# Mutating a minibinder against UDP-N-acetylglucosamine 2-epimerase

The target is a UDP-N-acetylglucosamine 2-epimerase sequence from Bacteroidota, possibly a single domain of the enzyme. The binder is a 72-residue miniprotein with three helices.

Target sequence: MYYASLYYTDRAVRPNDVVETESFVLSSIHRQENTDHKVKLTAVFEALAKIAQKQKVVLPLHPRTVNKLQDFNIVVNKNIQILEPVGYFEIIWLLLNCTCVITDSGGLQKEAFFFKKPCITVREETEWVELVKNGVNFLVGPNKKTIVNTYTDLRNIVFDFKENLYGMGETAKKIINTLVDYK

Starting binder: NRRLNRMYMTLDLLLGLLPEQEGYTIEQADALFEEIKAKYSTAELLNRFKEVVDKEFGPGFAFDPDDEDDDQ

The site is mostly helical. It includes the target's residues 3–11, a stretch around Tyr88, another from Gly106 to Phe115, and the C-terminal helix from Met168 to Asp181, along with nearby loops.

All structures and binding outcomes here are computed rather than measured. Each mutant is compared with its parent, the best design so far.

## Tyr24Ser/Ile36Phe

The binder's loop residue Tyr24 rests against target Lys173, and Ile36 in helix 2 meets target Ile176, Leu179 and Val180. Introduced into the parent, the pair produces a predicted loss in binding. The mutant has no reliable placement on the target. Serine may give up useful surface or phenylalanine may crowd the helix, but the effects cannot be separated.

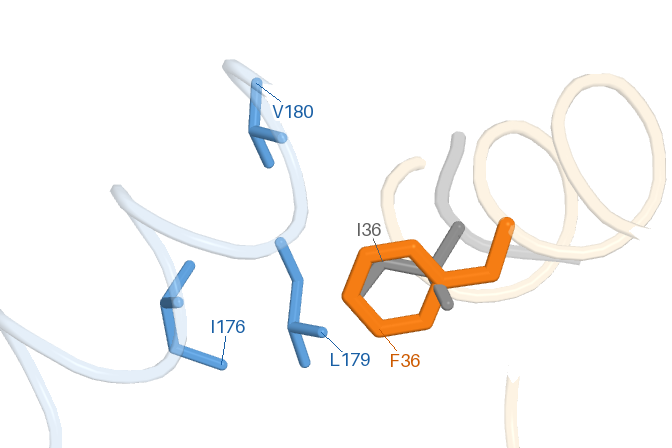
Ile36Phe beside target Ile176, Leu179 and Val180, with the old side chain gray, the new one orange and the target's residues blue. These views use one predicted model apiece and draw its polar contacts as dashes; some don't hold up in repeat predictions, and the text doesn't count them.

## Leu17Tyr/Glu20Asp/Glu22Met

In helix 1, Leu17 touches target Met168 and Ala172, while Glu20 meets target Ala4 and pairs with Lys116. Glu22, in the following loop, lies against target Gly169, Glu170 and Lys173 and hydrogen-bonds to the Glu170 backbone. Swapping in these mutations is expected to leave an equally good binder. Tyr17 keeps the leucine's partners, Asp20 loses the salt bridge, and Met22 gives up the hydrogen bond but also the like-charge approach to Glu170. Gains and losses may cancel, and the parent stays.

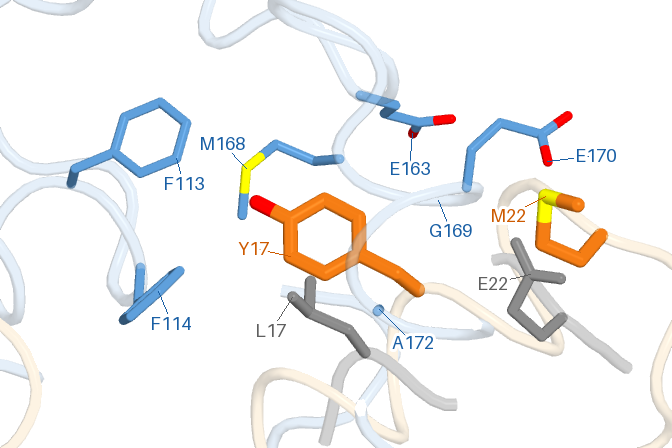
Leu17Tyr and Glu22Met near target Met168, Gly169, Glu170 and Ala172.

## Leu18Asp

Leu18 in helix 1 sits against target Ala172, Lys173 and Ile176. The prediction for aspartate here is a probable impairment. The binder shifts, the leucine's contacts disappear, and Asp18 ends up near the similarly charged target Glu163. A carboxylate is presumably a poor substitute on this largely nonpolar surface.

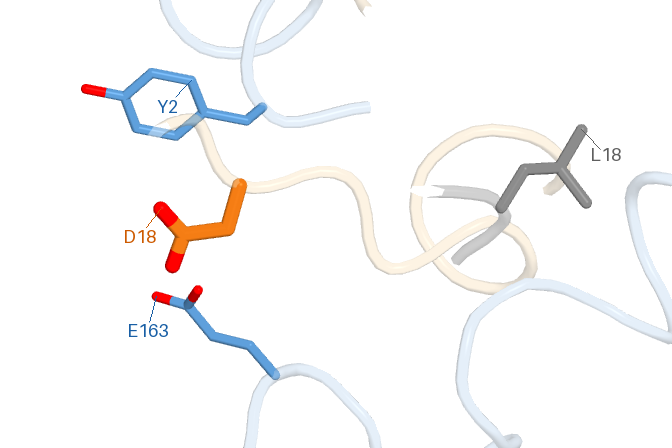
Leu18Asp with target Tyr2 and Glu163, the old binder laid onto the new pose.

## Arg6Leu/Ala62Val/Asp64Glu

Arg6 in helix 1 forms a salt bridge with target Glu111. In the binder's tail, Ala62 grazes target Lys110, and Asp64 bonds to the target's Gly106 backbone and Arg123. The variant is predicted to preserve affinity and is not adopted. Leu6 still touches Glu111, Val62 remains peripheral, and Glu64 keeps the Arg123 salt bridge. In the shifted pose, binder Arg2 pairs with Glu111, perhaps standing in for Arg6.

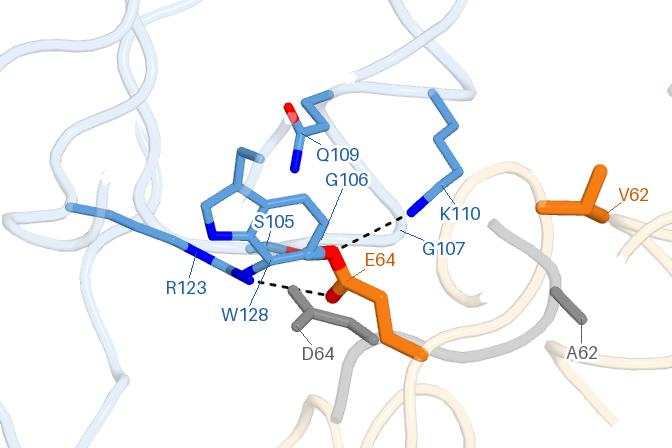
Asp64Glu and Ala62Val near target Gly106, Lys110 and Arg123.

## Asn5Ser/Leu14Lys/Glu56Tyr

Asn5 has no persistent partner, whereas Leu14, further along helix 1, contacts target Ala172 and Ile175. Glu56 in helix 3 lies on target Thr171 and Ile175 and pairs with Lys174. These mutations leave a far weaker binder in the model, with no dependable docked structure. Burying lysine against nonpolar residues is a plausible cause, although it is not tested alone.

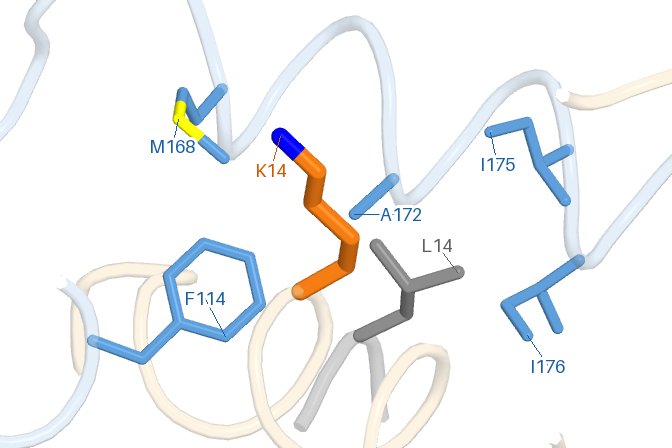
Leu14Lys near target Ala172 and Ile175, the variant laid onto the earlier design's pose.

## Met9Lys/Ala29Tyr

Met9 in helix 1 nestles among target Tyr88, Ile91, Ile92 and Glu111, and Ala29 in helix 2 faces target Tyr7. Together the mutations produce a computed loss in binding, and the mutant's position becomes uncertain. Lysine may be too polar for the mostly hydrophobic patch despite the nearby glutamate, or tyrosine too large for the alanine's space.

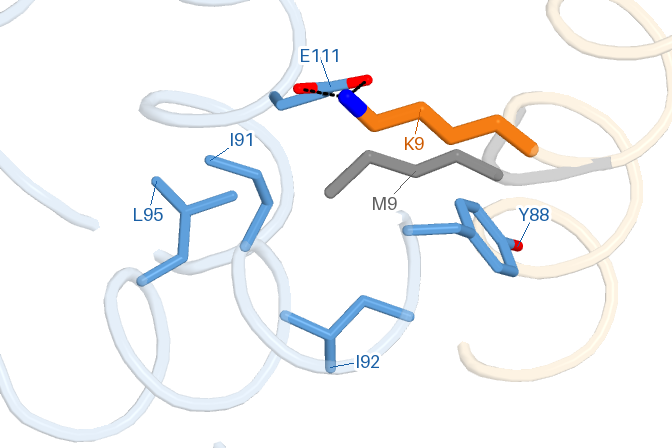
Met9Lys among target Tyr88, Ile91, Ile92 and Glu111.

## Leu13Ile/Ser41Thr

Leu13 in helix 1 contacts target Tyr8, Glu111, Phe114 and Phe115, while the loop residue Ser41 makes no lasting contact. Swapping in both is predicted to give a stronger binder, which becomes the parent. The pose moves: Ile13 retains only Phe114, binder Met9 reaches target Phe115, and binder Asp12 loses its bonds to target Arg11 and Tyr88. Thr41 stays off the interface. A reseating of helix 1 may be responsible, but the contacts offer no clear explanation.

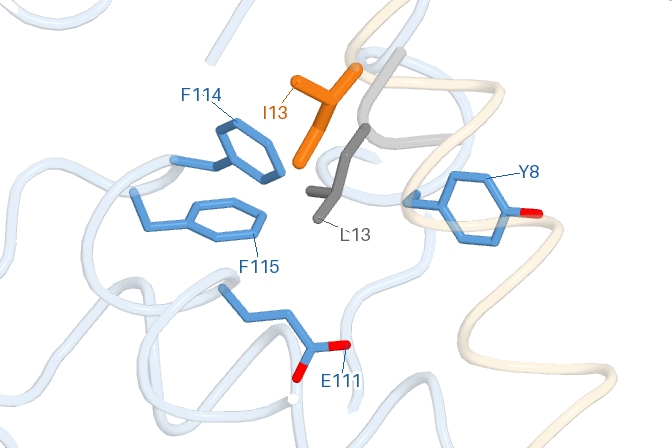
Leu13Ile with target Tyr8, Glu111, Phe114 and Phe115.

## Phe57Met

Phe57 in helix 3 covers target Met168, Thr171 and Ile175. The modelled effect of methionine is probably a wash, so the parent is retained. Met57 keeps Thr171 and Ile175 but loses Met168 as the binder shifts. A flexible hydrophobic chain apparently serves about as well as the ring.

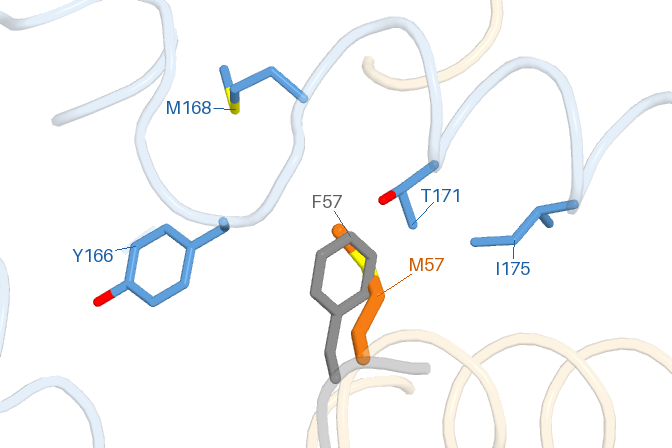
Phe57Met against target Met168, Thr171 and Ile175.

## Leu11Val/Glu56His

Leu11 in helix 1 only brushes target Ile176 and Leu179, and Glu56 holds its salt bridge to target Lys174. This variant is classed as affinity-preserving in the prediction, leaving the parent in place. The pose shifts, Val11 remains marginal, and His56 lies along target Thr171, Lys174 and Ile175 without the salt bridge. That exposed charge pair therefore seems dispensable.

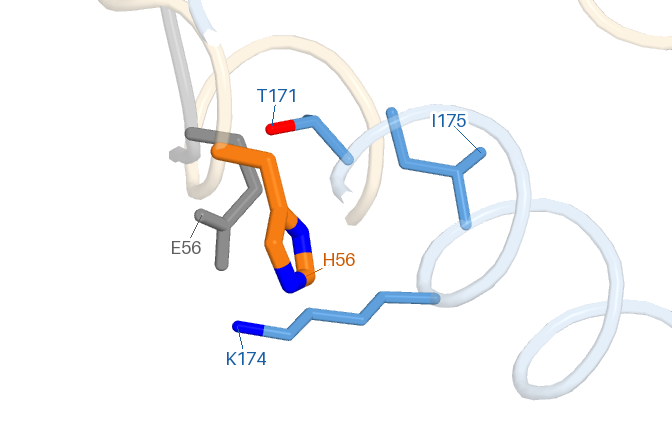
Glu56His beside target Thr171, Lys174 and Ile175.

## Tyr40Trp

Tyr40, just after helix 2, contacts target Leu179 and Tyr182 and hydrogen-bonds to the Leu179 backbone. Tryptophan leaves a binder predicted to be equally good and is not carried forward. Trp40 keeps the hydrogen bond and the Tyr182 contact, though it no longer packs against Leu179. Either aromatic hydrogen-bond donor seems to suit this edge of the site.

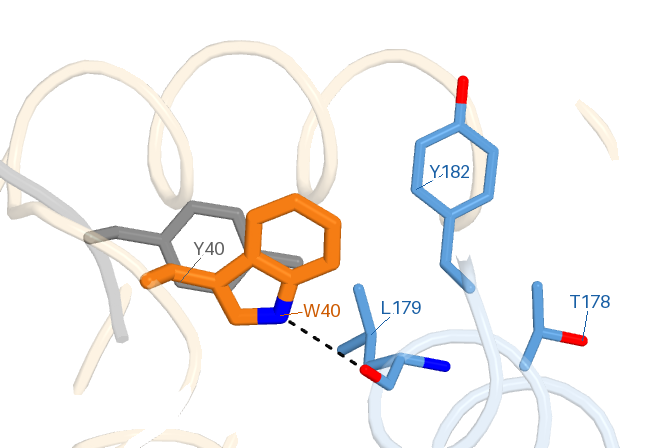
Tyr40Trp near target Leu179 and Tyr182.

## Glu22Leu/Phe57Ser

Glu22 bonds to the backbone of target Glu170, and Phe57 covers target Met168, Thr171 and Ile175. Introduced into the parent, the mutations bring a predicted loss in binding. Leu22 lies against target Gly169, Glu170 and Lys173 without the hydrogen bond, and Ser57 scarcely reaches the target. Since methionine is tolerated at each position, lost hydrophobic bulk at 57 is a reasonable but unproven explanation.

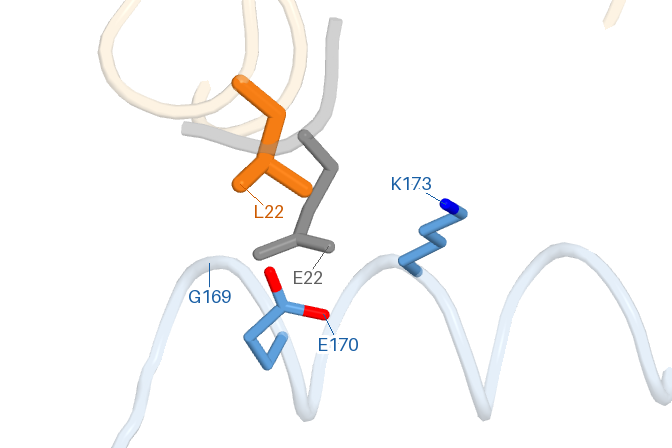
Glu22Leu beside target Gly169, Glu170 and Lys173.

## Asn5Val/Glu20Met/Glu56Gln

In this parent, Asn5 touches target Tyr88, Glu20 touches target Tyr2, and Glu56 pairs with target Lys174. Swapping in all three is expected to weaken the binder. Val5 loses steady contact, Met20 only skims target Ser5 and Tyr7, and Gln56 keeps target Thr171 and Ile175 but releases Lys174. The salt bridge alone is an unlikely explanation, because the His56 mutant also lacks it.

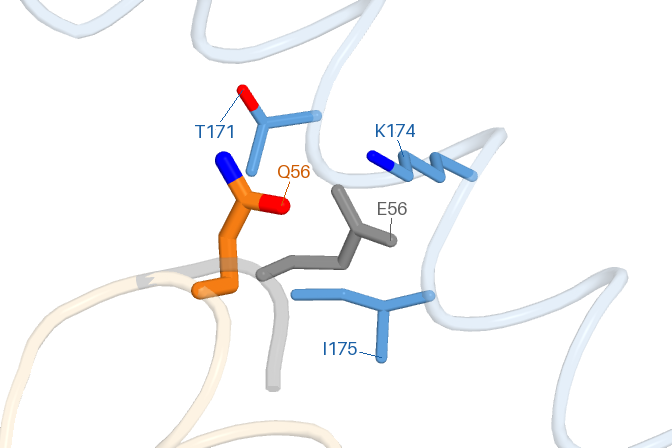
Glu56Gln with target Thr171, Lys174 and Ile175.

## Asp12Ile

Asp12 in helix 1 now rests on target Ala4 and Tyr8, without its original salt bridge to target Arg11. The forecast for isoleucine is a large improvement, and this mutant becomes the parent. The binder resettles with Ile12 against target Tyr7, Tyr8, Arg11, Tyr88 and Ile92. The likely reason is that a nonpolar side chain fits among these rings and aliphatic groups, whereas aspartate pays to shed its water.

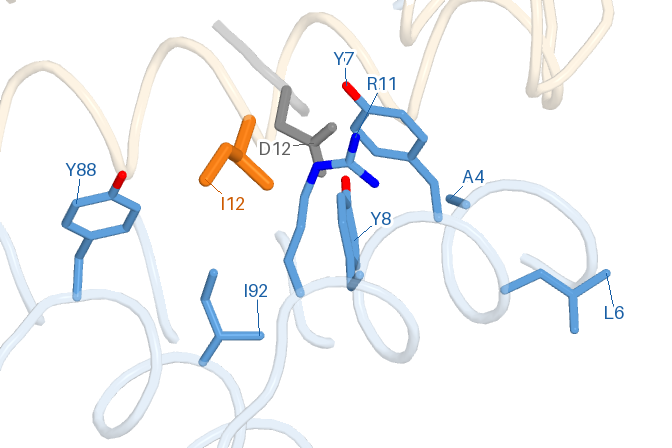
Asp12Ile among target Tyr7, Tyr8, Arg11, Tyr88 and Ile92.

## Pro19Ile/Phe33Tyr/Phe57Met

Pro19, late in helix 1, touches target Tyr3, and Phe33 in helix 2 lightly contacts target Tyr7 and Arg11. Phe57 now meets target Tyr166, Thr171 and Ile175. The variant is predicted to enhance affinity and replaces the parent. Ile19 spans target Tyr3 and Tyr7, Tyr33 leans on target Arg11 and hydrogen-bonds to Tyr88, and Met57 trades Tyr166 for Met168. Phe57Met alone is neutral in an earlier parent, which points tentatively to the added packing at 19 or the hydroxyl at 33.

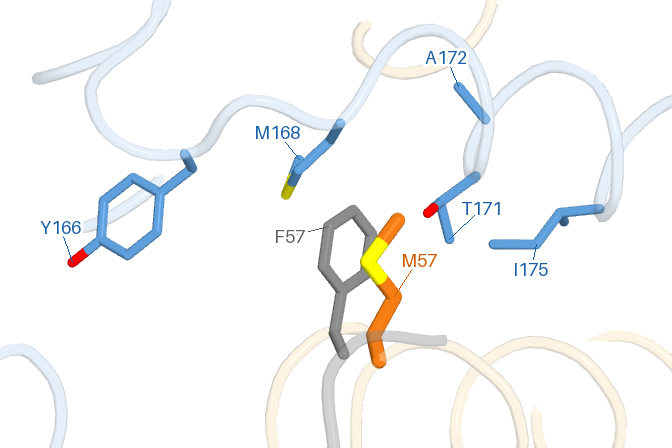
Phe57Met near target Tyr166, Met168, Thr171 and Ile175.

## Leu18Phe/Phe61Glu

Leu18 contacts target Ala172, Lys173 and Ile176, while Phe61 in the tail lies among target Lys110, Phe114, Trp128 and Met168. The pair leaves the binder far weaker by prediction. Phe18 loses Ala172. Glu61 keeps a backbone hydrogen bond to Lys110 but packs only against Trp128, suggesting that a charged group cannot replace the ring in this hydrophobic cluster.

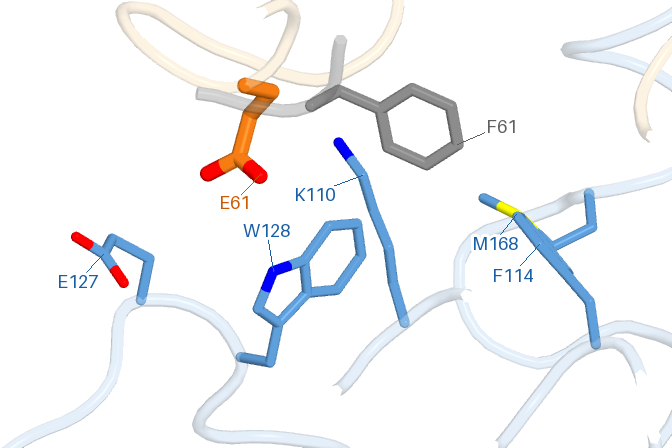
Phe61Glu among target Lys110, Phe114, Trp128 and Met168.

## Leu18Phe

Here only Leu18 changes, on its patch of target Ala172, Lys173 and Ile176. The mutation produces a computed loss in binding. Phe18 again misses Ala172, perhaps because the rigid ring cannot sit as close as leucine. The loss is smaller than in the double mutant, implying that Phe61Glu carries a cost of its own.

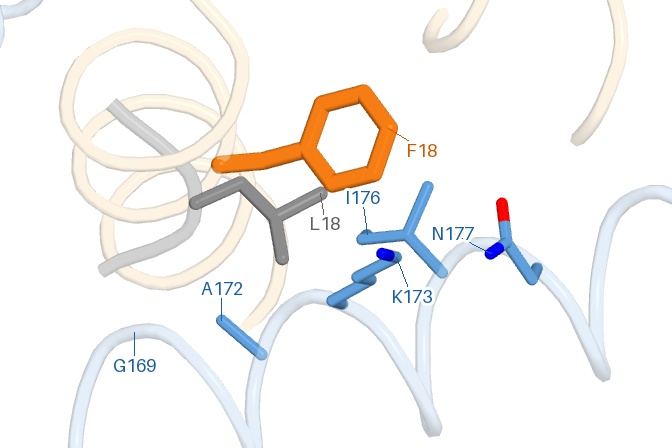
Leu18Phe against target Ala172, Lys173 and Ile176.

## Glu22Arg

Glu22 touches target Gly169 and Glu170, bonding to the latter's backbone despite their like charges. Swapping in arginine is expected to give a weaker binder. Arg22 keeps the packing, loses the hydrogen bond and forms no salt bridge. The Met22 mutant tolerates losing that bond, so the positive charge may also matter, as it sits near target Lys173 and the positive end of a helix dipole.

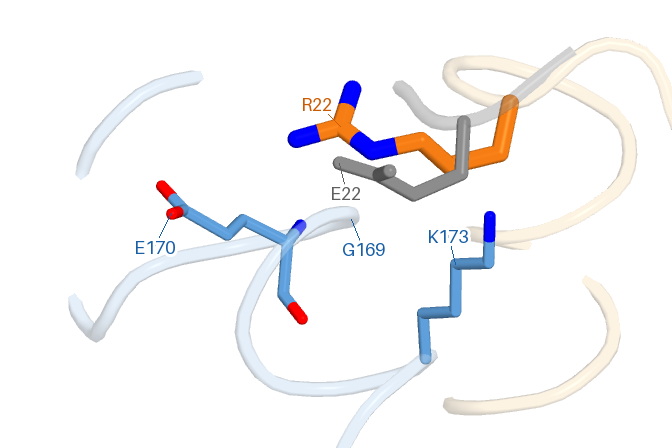
Glu22Arg beside target Gly169, Glu170 and Lys173.

## Ile12Val/Ile13Asn/Lys39Tyr

Ile12 contacts target Tyr7, Tyr8 and Arg11, and Ile13 contacts target Glu111 and Phe114. Lys39 in helix 2 bonds to the backbone of target Val180 and Tyr182. The predicted result is a large impairment. In a shifted pose, Val12 moves toward target Tyr3 and Ala4, Asn13 hydrogen-bonds to target Tyr8, and Tyr39 loses the backbone bonds. Reduced hydrophobic coverage and lost polar anchoring may both contribute.

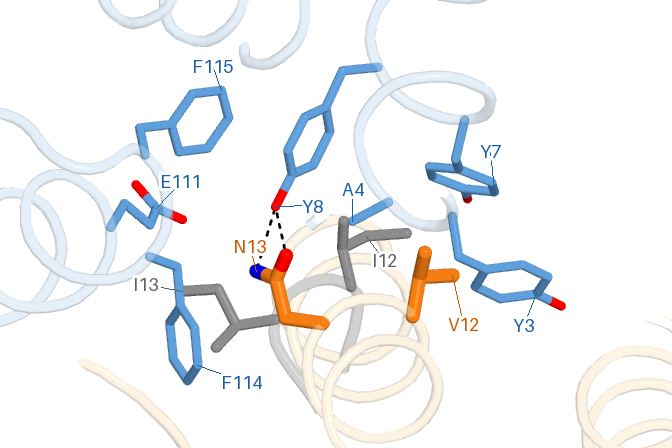
Ile12Val and Ile13Asn near target Tyr3, Ala4, Tyr7, Tyr8 and Phe114.

## What the target favors

The best design carries Asp12Ile/Leu13Ile/Pro19Ile/Phe33Tyr/Ser41Thr/Phe57Met. It is predicted to bind far better than the starting design, with a confidently modelled interface.

Final binder: NRRLNRMYMTLIILLGLLIEQEGYTIEQADALYEEIKAKYTTAELLNRFKEVVDKEMGPGFAFDPDDEDDDQ

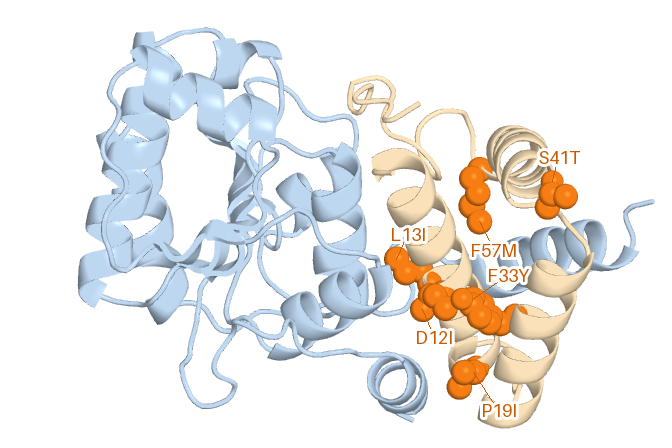
The final complex, with the target pale blue, the binder pale orange and the side chains that differ from the start as orange spheres.

The predictions favor a hydrophobic face on binder helix 1. The clearest preferences are isoleucine at 12, against target Tyr7 and Tyr8, and leucine at 18, against target Ala172 and Ile176. Evidence from combined mutations also supports Met9, Ile13, Leu14 and Ile19. Elsewhere in the binder, the models favor keeping Ile36 on the target's C-terminal helix, methionine or phenylalanine at 57, and Phe61 beside target Phe114 and Trp128.

Around this core, the favored binder has Tyr33 bonding to target Tyr88, and Glu22, Lys39 and tyrosine or tryptophan at 40 bonding to the target's backbone. The salt bridges from binder positions 6 and 56 appear replaceable. The predictions disfavor aspartate at 12 or 18, phenylalanine at 18, arginine at 22 and glutamate at 61, and less certainly lysine at 9 or 14, asparagine at 13 and serine at 57.